# Nanobody variants against a bacterial PC4 domain protein

The target was a bacterial transcriptional coactivator p15 (PC4) C-terminal domain-containing protein.

Target sequence: MPKPMTKQSPPPAPTKAQPIHEIRLGSVKAAIWENRSEHGTRFNVTLVRLYKDEDQWKSSDSFGRDDLLLLAKVADQVHSWICNQFQA

Starting nanobody sequence: QWQLVESGGGLVQAGGSLRLSCTASGFTIEVHLMGWYRQTAGNEREWVAFILFEDTIDYADSVKGRFTISRDNAKNTVYLQMNSLKPEDTAVYYCATLAIGDPGGERNYTYWGQGTPVTVSS

Predicted complex (target, then binder):
Amino acid sequence: MPKPMTKQSPPPAPTKAQPIHEIRLGSVKAAIWENRSEHGTRFNVTLVRLYKDEDQWKSSDSFGRDDLLLLAKVADQVHSWICNQFQA
Amino acid sequence: QWQLVESGGGLVQAGGSLRLSCTASGFTIEVHLMGWYRQTAGNEREWVAFILFEDTIDYADSVKGRFTISRDNAKNTVYLQMNSLKPEDTAVYYCATLAIGDPGGERNYTYWGQGTPVTVSS
């Protein structure tokens, strides 16, 4: 499991900002965020690699050589999803 | 809005079984690392089990062989089958996932359900 907060976490109740869509292939995950501006809607993308550190799962924004082709496939799927949001 | 709703907790005698359920809304559990934690009064939450893929499952040593995590992607639900329960398993059980935080805010955090109490009596 991903590392729990290093301190006691309160029971979940508060709402946090959440991505509008997520895509995962293997250990590579993307979160898609919507931002509005005077020029319309923008999408920003967070990409992470999930990894296990001892008995805990964590995420990193660093990728090794062997993750890069999987990252490319995730990025391609994310790009396609975003483009599909603009079709009539 | 994301929501995790646990159910299935209750009172059971030692040696008995319970099945906990955690139904997610607002996101798809298949793309998430899902897990169960438990907490007794005055203590930090202790991880119990997680599932990322069907072949990527792990358990805390204290529950191995007795507890089984699984999921049903069609129902967007994660399960914890708890067998051979002991009084030491008495706790509030929480469903949780690792969430990617908003850019510019907290990078990663654990998103928690509200918990379901389990009491194992002797």

All structures and binding effects described here were predicted by computation, and none was measured.

## p.Gly35Ile

The first mutation put isoleucine at the nanobody's Gly35 (both chains are numbered sequentially), a CDR1 position with no consistent target contact. The variant ranked lower than the starting design, which remained the template, meaning the best design so far. No reliable binding mode emerged, so the contacts could not explain the loss.

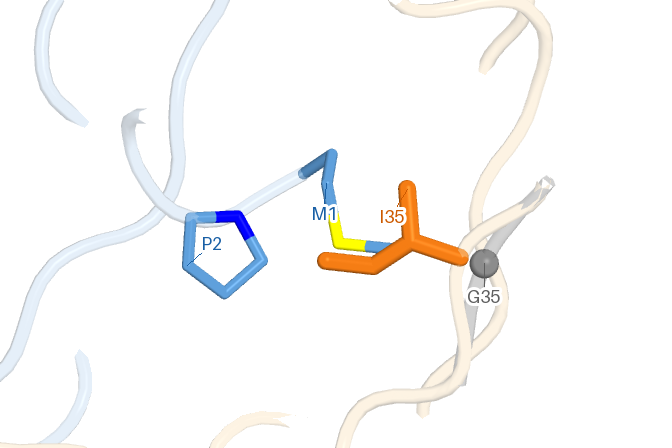
The p.Gly35Ile variant overlaid on the template's pose near target Met1 and Pro2, with the old residue gray, the new one orange and target residues blue. Here and below, any dashes link polar atoms that lie close in one sampled model; some don't hold up in repeat predictions, and the text doesn't count them.

## p.Gly35Phe

Phenylalanine was tried at the same non-contacting glycine. This mutation was predicted to be neutral and was not kept. The ring rested against target Trp57 without evident benefit, and its acceptance suggested that isoleucine's problem had been its branched shape more than its size.

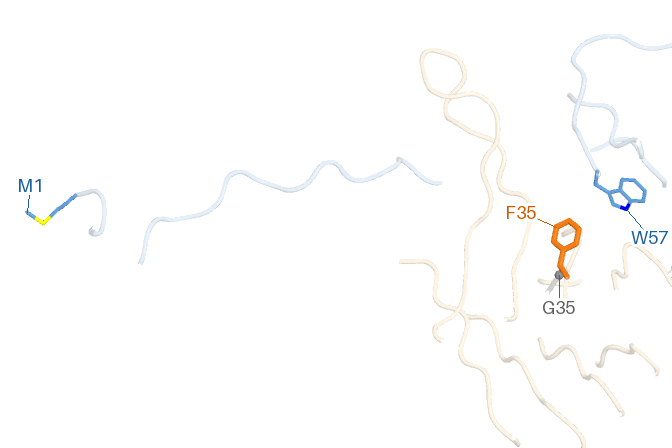
The p.Gly35Phe site with target Met1 and Trp57.

## p.Phe53Asp

In CDR2, Phe53 lay against target Arg24 and Gly26 before being changed to aspartate. The variant was predicted to bind much more tightly and became the template. Asp53 formed a salt bridge with target Arg24, and the nanobody settled into a shifted position. A carboxylate probably suited the positive arginine better than a neutral ring did, especially with the binder's own Arg71 placing another positive charge nearby.

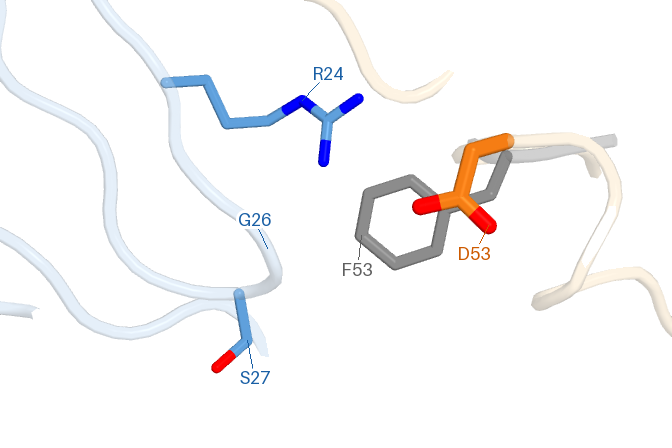
The p.Phe53Asp mutation beside target Arg24, Gly26 and Ser27.

## p.Leu52Asp

The neighbouring Leu52, which touched target Arg24 and shared a backbone hydrogen bond with it, was also turned into aspartate. The predicted effect was strongly negative. The complex could no longer be modelled with confidence, perhaps because this spot needed a nonpolar side chain despite its closeness to the arginine.

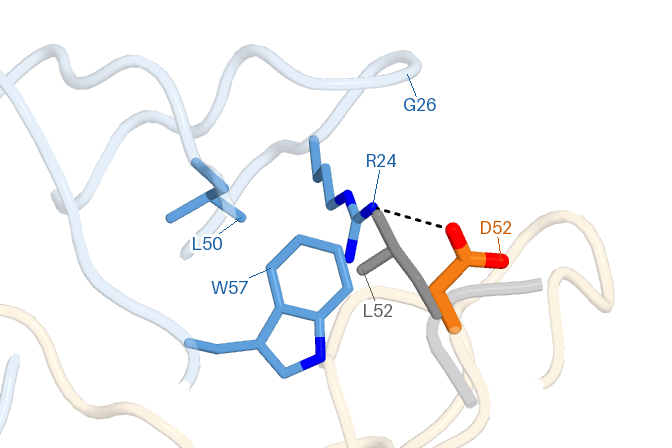
The p.Leu52Asp site among target Arg24, Gly26, Leu50 and Trp57.

## p.Gly101Ala

Gly101 in CDR3, which only grazed target Trp33, received a methyl group. The resulting variant ranked lower. Alanine made marginal contact with target Trp33 and Thr46, while binder Ile100 lost its contact with target Ala31. The loop may have needed glycine's flexibility or small size to seat itself.

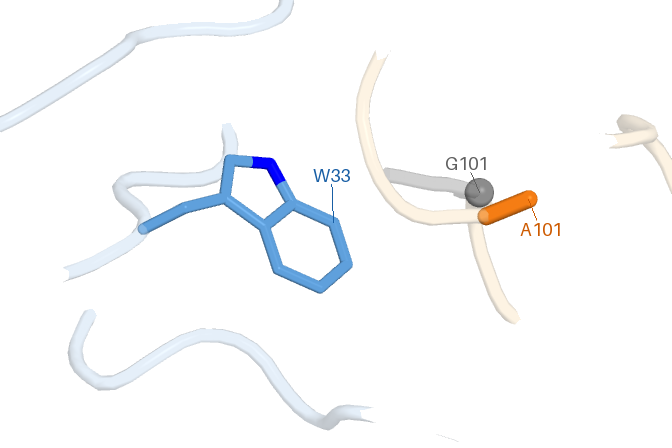
The p.Gly101Ala mutation next to target Trp33.

## p.Thr110Trp

Tryptophan replaced Thr110, a CDR3 residue without a persistent partner on the target. The mutation was predicted to be advantageous and joined Asp53 in the template.

Trp110 itself only brushed target Gln8 and Trp57. Elsewhere, however, binder Val31 gained a backbone hydrogen bond to target Arg24, and binder Asp58 came to rest against target Lys52. The benefit may therefore have been largely indirect.

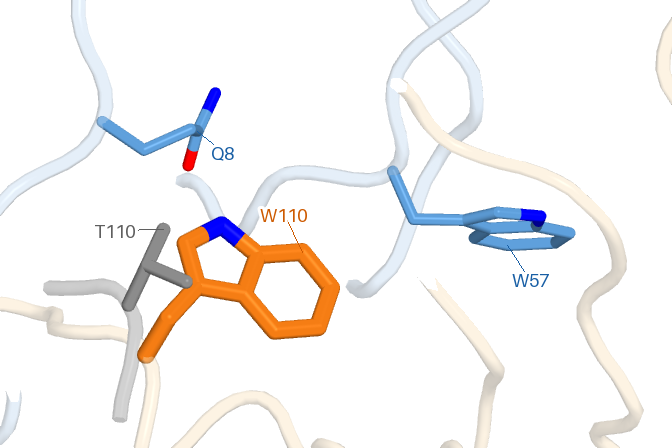
The p.Thr110Trp site with target Gln8 and Trp57.

## p.Leu33Lys

Leu33 of CDR1 sat against target Trp57 and was exchanged for lysine. This was predicted to be severely damaging, and no dependable placement of the nanobody was found. A likely cause was the cost of stripping water from a charged group where leucine had offered a hydrophobic surface to the indole ring.

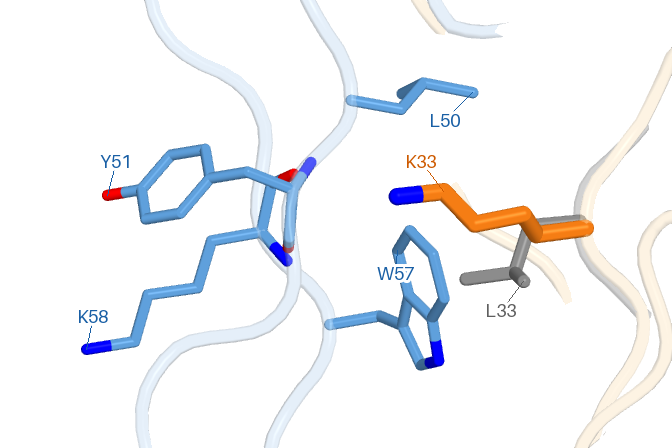
The p.Leu33Lys variant overlaid on the template's pose, with target Leu50, Tyr51, Trp57 and Lys58.

## p.Gly101Ala with Trp110 present

Alanine was tried again at Gly101, which in the updated template lightly touched target Trp33 and Thr46. Weaker binding was predicted. Both faint contacts survived, but the nanobody moved and its Val31 lost the backbone hydrogen bond to target Arg24. In both backgrounds the methyl group cost a contact elsewhere, which pointed to an effect on loop shape.

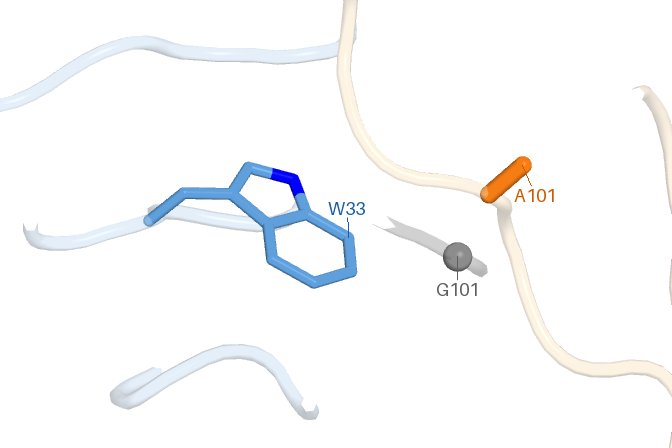
Target Trp33 beside the p.Gly101Ala mutation.

## p.Asp102Gly

The next CDR3 residue, Asp102, leaned on target Trp33 and was cut back to glycine. The variant ranked below the template. Only glancing contacts with target Trp33 and Thr46 were left, the binding position changed, and the backbone bond from binder Val31 to target Arg24 disappeared. Removing the side chain plausibly both reduced packing and loosened the loop.

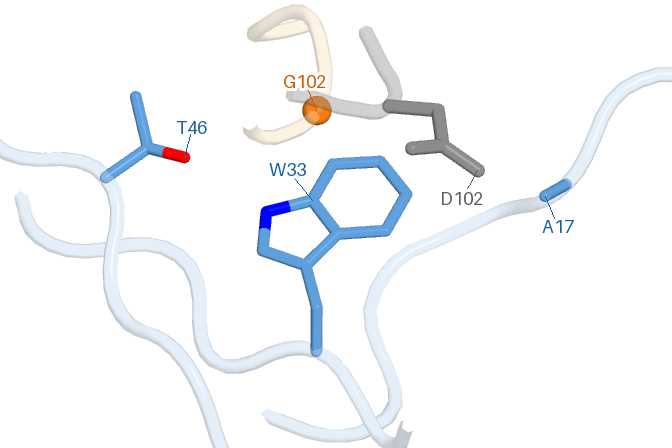
The p.Asp102Gly site with target Ala17, Trp33 and Thr46.

## p.Asp53Trp

Binder Asp53, the salt-bridge partner of target Arg24, was mutated to tryptophan. The variant was predicted to bind far more weakly. The indole lay against the arginine, but the ion pair was gone, as was the packing of binder Asp58 against target Lys52. With two aromatic residues now well behind aspartate, charge appeared to matter more here than surface area.

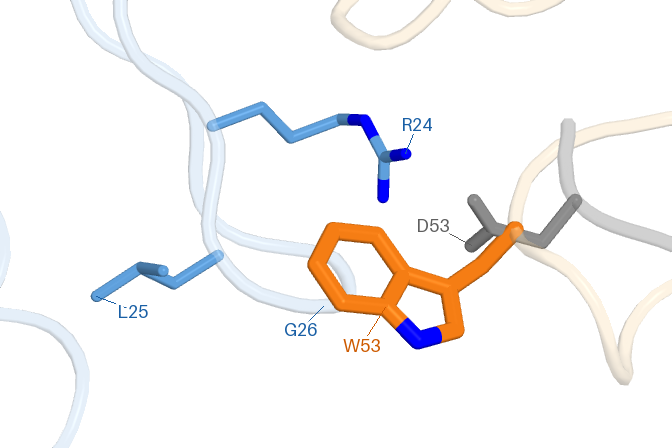
The p.Asp53Trp mutation near target Arg24, Leu25 and Gly26.

## p.Trp110Phe

A smaller aromatic, phenylalanine, took the place of Trp110, which had skimmed target Gln8 and Trp57. The predicted effect was negative. The new ring met target Gln56 in a shifted complex, and both contacts that had arrived with tryptophan were lost: binder Val31's backbone bond to target Arg24 and binder Asp58's packing against target Lys52. This supported the idea that Trp110 helped by influencing how the whole nanobody sat.

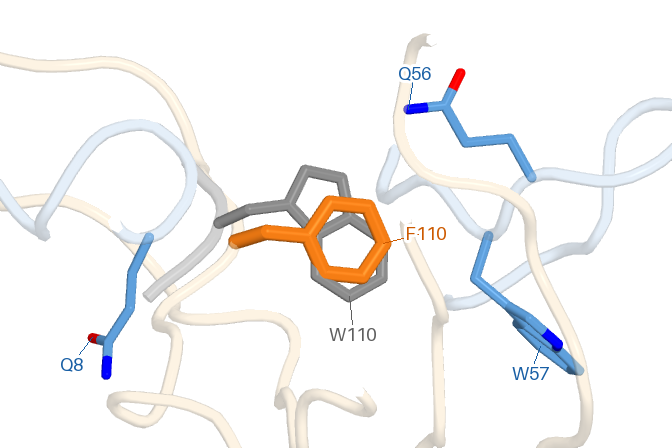
The p.Trp110Phe site with target Gln8, Gln56 and Trp57.

## p.Val31Leu

Val31 in CDR1, which touched target Arg24 and made backbone hydrogen bonds with target Arg24 and Lys29, was lengthened to leucine. The mutation was predicted to be tolerated, with no real gain, so valine stayed. Although the nanobody shifted, both bonds persisted, and the side chain now reached target Glu22. The backbone probably did most of the work at this position.

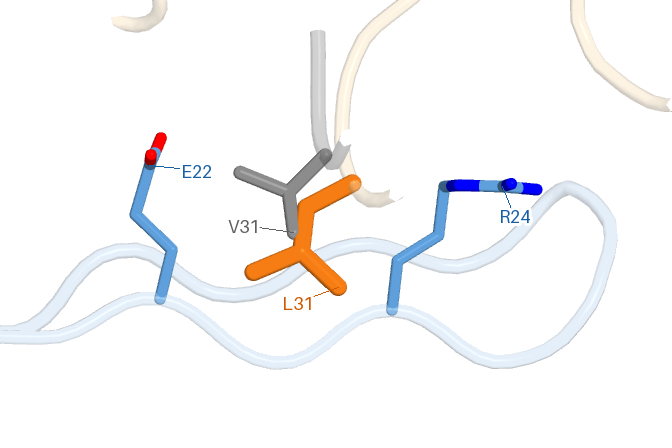
The p.Val31Leu mutation beside target Glu22 and Arg24.

## p.His32Gln

Glutamine was substituted for His32, a CDR1 residue that lay against target Glu22 and hydrogen-bonded to both it and target Lys29. This variant ranked far lower and gave no trustworthy model of the complex. Glutamine can also donate and accept hydrogen bonds, but its flexible chain may have failed to reproduce the geometry of the ring.

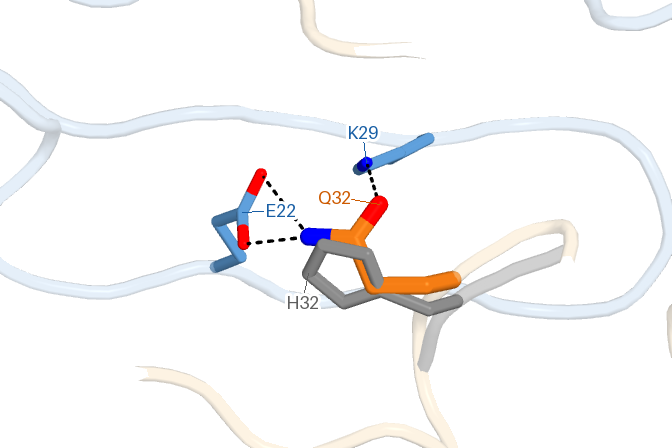
The p.His32Gln site with target Glu22 and Lys29.

## p.Tyr109Met

Tyr109 in CDR3 rested against target Lys16 and was changed to methionine. The mutation was predicted to be deleterious. Methionine found no lasting partner, and a new hydrogen bond from binder Asn108 to the backbone of target Ser59 did not compensate. The flat aromatic ring was presumably a better support for the lysine's long side chain.

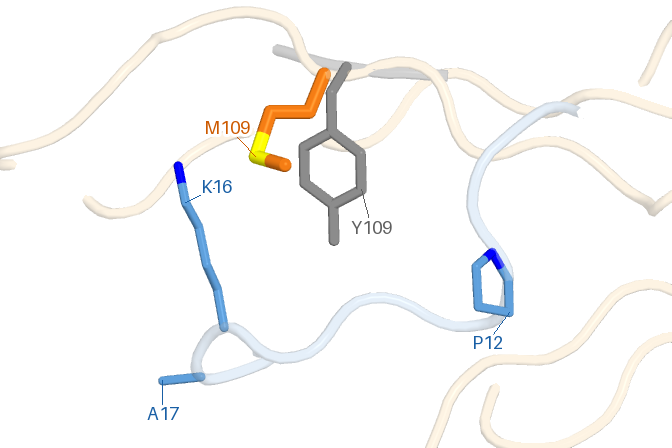
The p.Tyr109Met mutation near target Pro12, Lys16 and Ala17.

## p.Leu52Arg

Arginine was placed at Leu52, which in this template contacted target Arg24 and Trp57 and retained its backbone bond to the former. Much weaker binding was predicted, with no well-defined binding mode. Repulsion from target Arg24 may have contributed, but since aspartate had also fared badly, loss of hydrophobic packing was the simpler explanation.

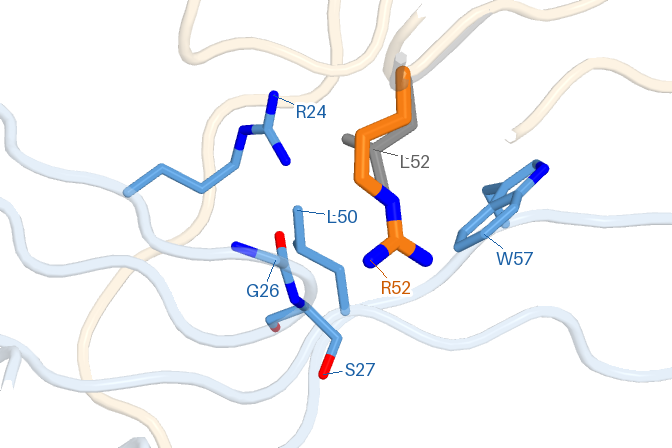
The p.Leu52Arg variant overlaid on the template's pose, with target Arg24, Leu50 and Trp57.

## p.His32Asn

Binder His32, the hydrogen-bonding partner of target Glu22 and Lys29, was next replaced by asparagine. The variant ranked lower, though the drop was smaller than with glutamine. Asparagine kept both hydrogen bonds but no longer packed against the glutamate, and binder Val31 lost its backbone bond to target Lys29. The shorter amide seemed to mimic histidine's polar atoms without supplying the ring's fit.

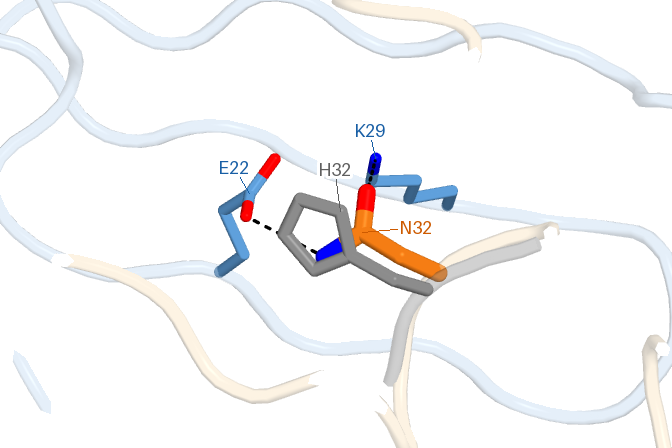
Target Glu22 and Lys29 around the p.His32Asn mutation.

## p.Leu52Gln

Uncharged glutamine was then tried at Leu52, where the leucine nestled against target Arg24 and Trp57. It was predicted to be highly deleterious, and the nanobody's placement became uncertain. Acidic, basic and neutral polar residues had now all ranked far below leucine, implying a need for nonpolar character here.

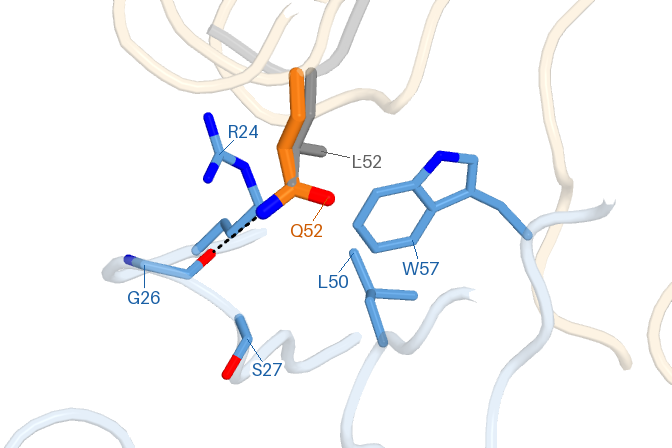
The p.Leu52Gln site among target Arg24, Gly26, Ser27, Leu50 and Trp57.

## p.Asn108Ser

Asn108 in CDR3, hydrogen-bonded to target Ser59, was shortened to serine. The predicted effect was positive, and the mutation was carried into the template. Serine preserved the bond, while the nanobody shifted and its Arg107 gained packing against target Val48, Ser59 and Ser60. The smaller side chain probably let the loop draw closer to the target's strands.

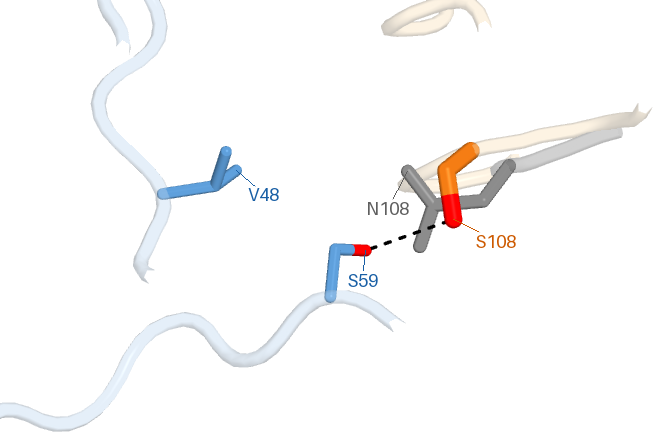
The p.Asn108Ser mutation with target Val48 and Ser59.

## p.Arg107Glu

Glutamate reversed the charge of binder Arg107, which stretched along target Val48, Ser59, Ser60 and Asp61 and formed a salt bridge with that aspartate. The reversal was predicted to be damaging and was not retained. Glu107 held no stable contact with the target, likely because it was repelled by target Asp61 and lacked arginine's reach.

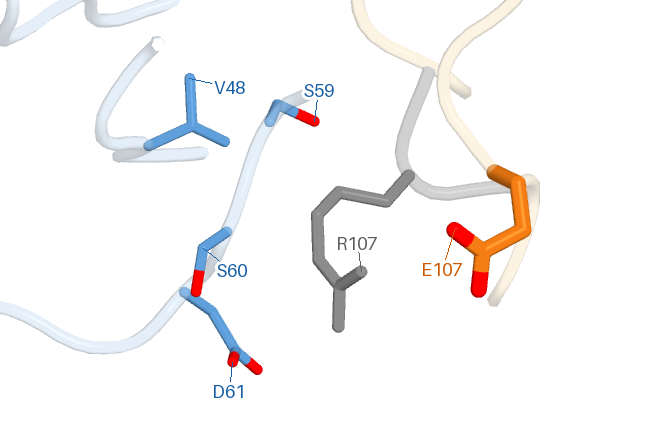
The p.Arg107Glu site with target Val48, Ser59, Ser60 and Asp61.

## The final template

The best design overall combined p.Phe53Asp, p.Thr110Trp and p.Asn108Ser. It ranked far higher than the starting nanobody, and its interface was predicted with confidence.

Final sequence: QWQLVESGGGLVQAGGSLRLSCTASGFTIEVHLMGWYRQTAGNEREWVAFILDEDTIDYADSVKGRFTISRDNAKNTVYLQMNSLKPEDTAVYYCATLAIGDPGGERSYWYWGQGTPVTVSS

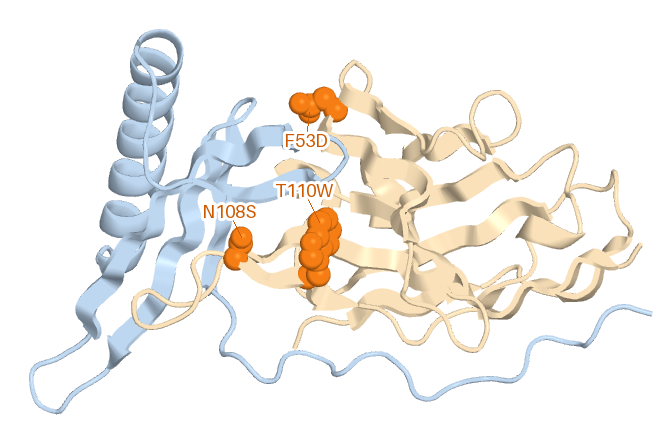
The whole final complex, with the target pale blue, the nanobody pale orange and its mutated side chains Asp53, Ser108 and Trp110 as orange spheres.

## What this target wants from a binder

The predictions favored complementary charges, above all an aspartate at binder position 53 facing target Arg24. Binder Arg107 opposite target Asp61 followed the same logic. The modelled interface also paired binder Asp58 with target Lys52 and binder Glu106 with target Lys16, though neither pair was tested by mutation.

Around target Trp57, the preference was for hydrophobic side chains, particularly binder Leu33 and Leu52. Target Glu22 and Lys29 were best served by binder His32, supported by backbone hydrogen bonds from position 31, where valine and leucine ranked alike. In CDR3, the predictions favored Gly101 and Asp102 near target Trp33, a small hydrogen-bonding serine at 108, tyrosine at 109 against target Lys16, and tryptophan at 110.

The choices most strongly disfavored in the binder were lysine at 33, polar or charged residues at 52, aromatics at 53 and glutamine at 32. Isoleucine at 35, alanine at 101 and an acid at 107 carried smaller but clear predicted penalties.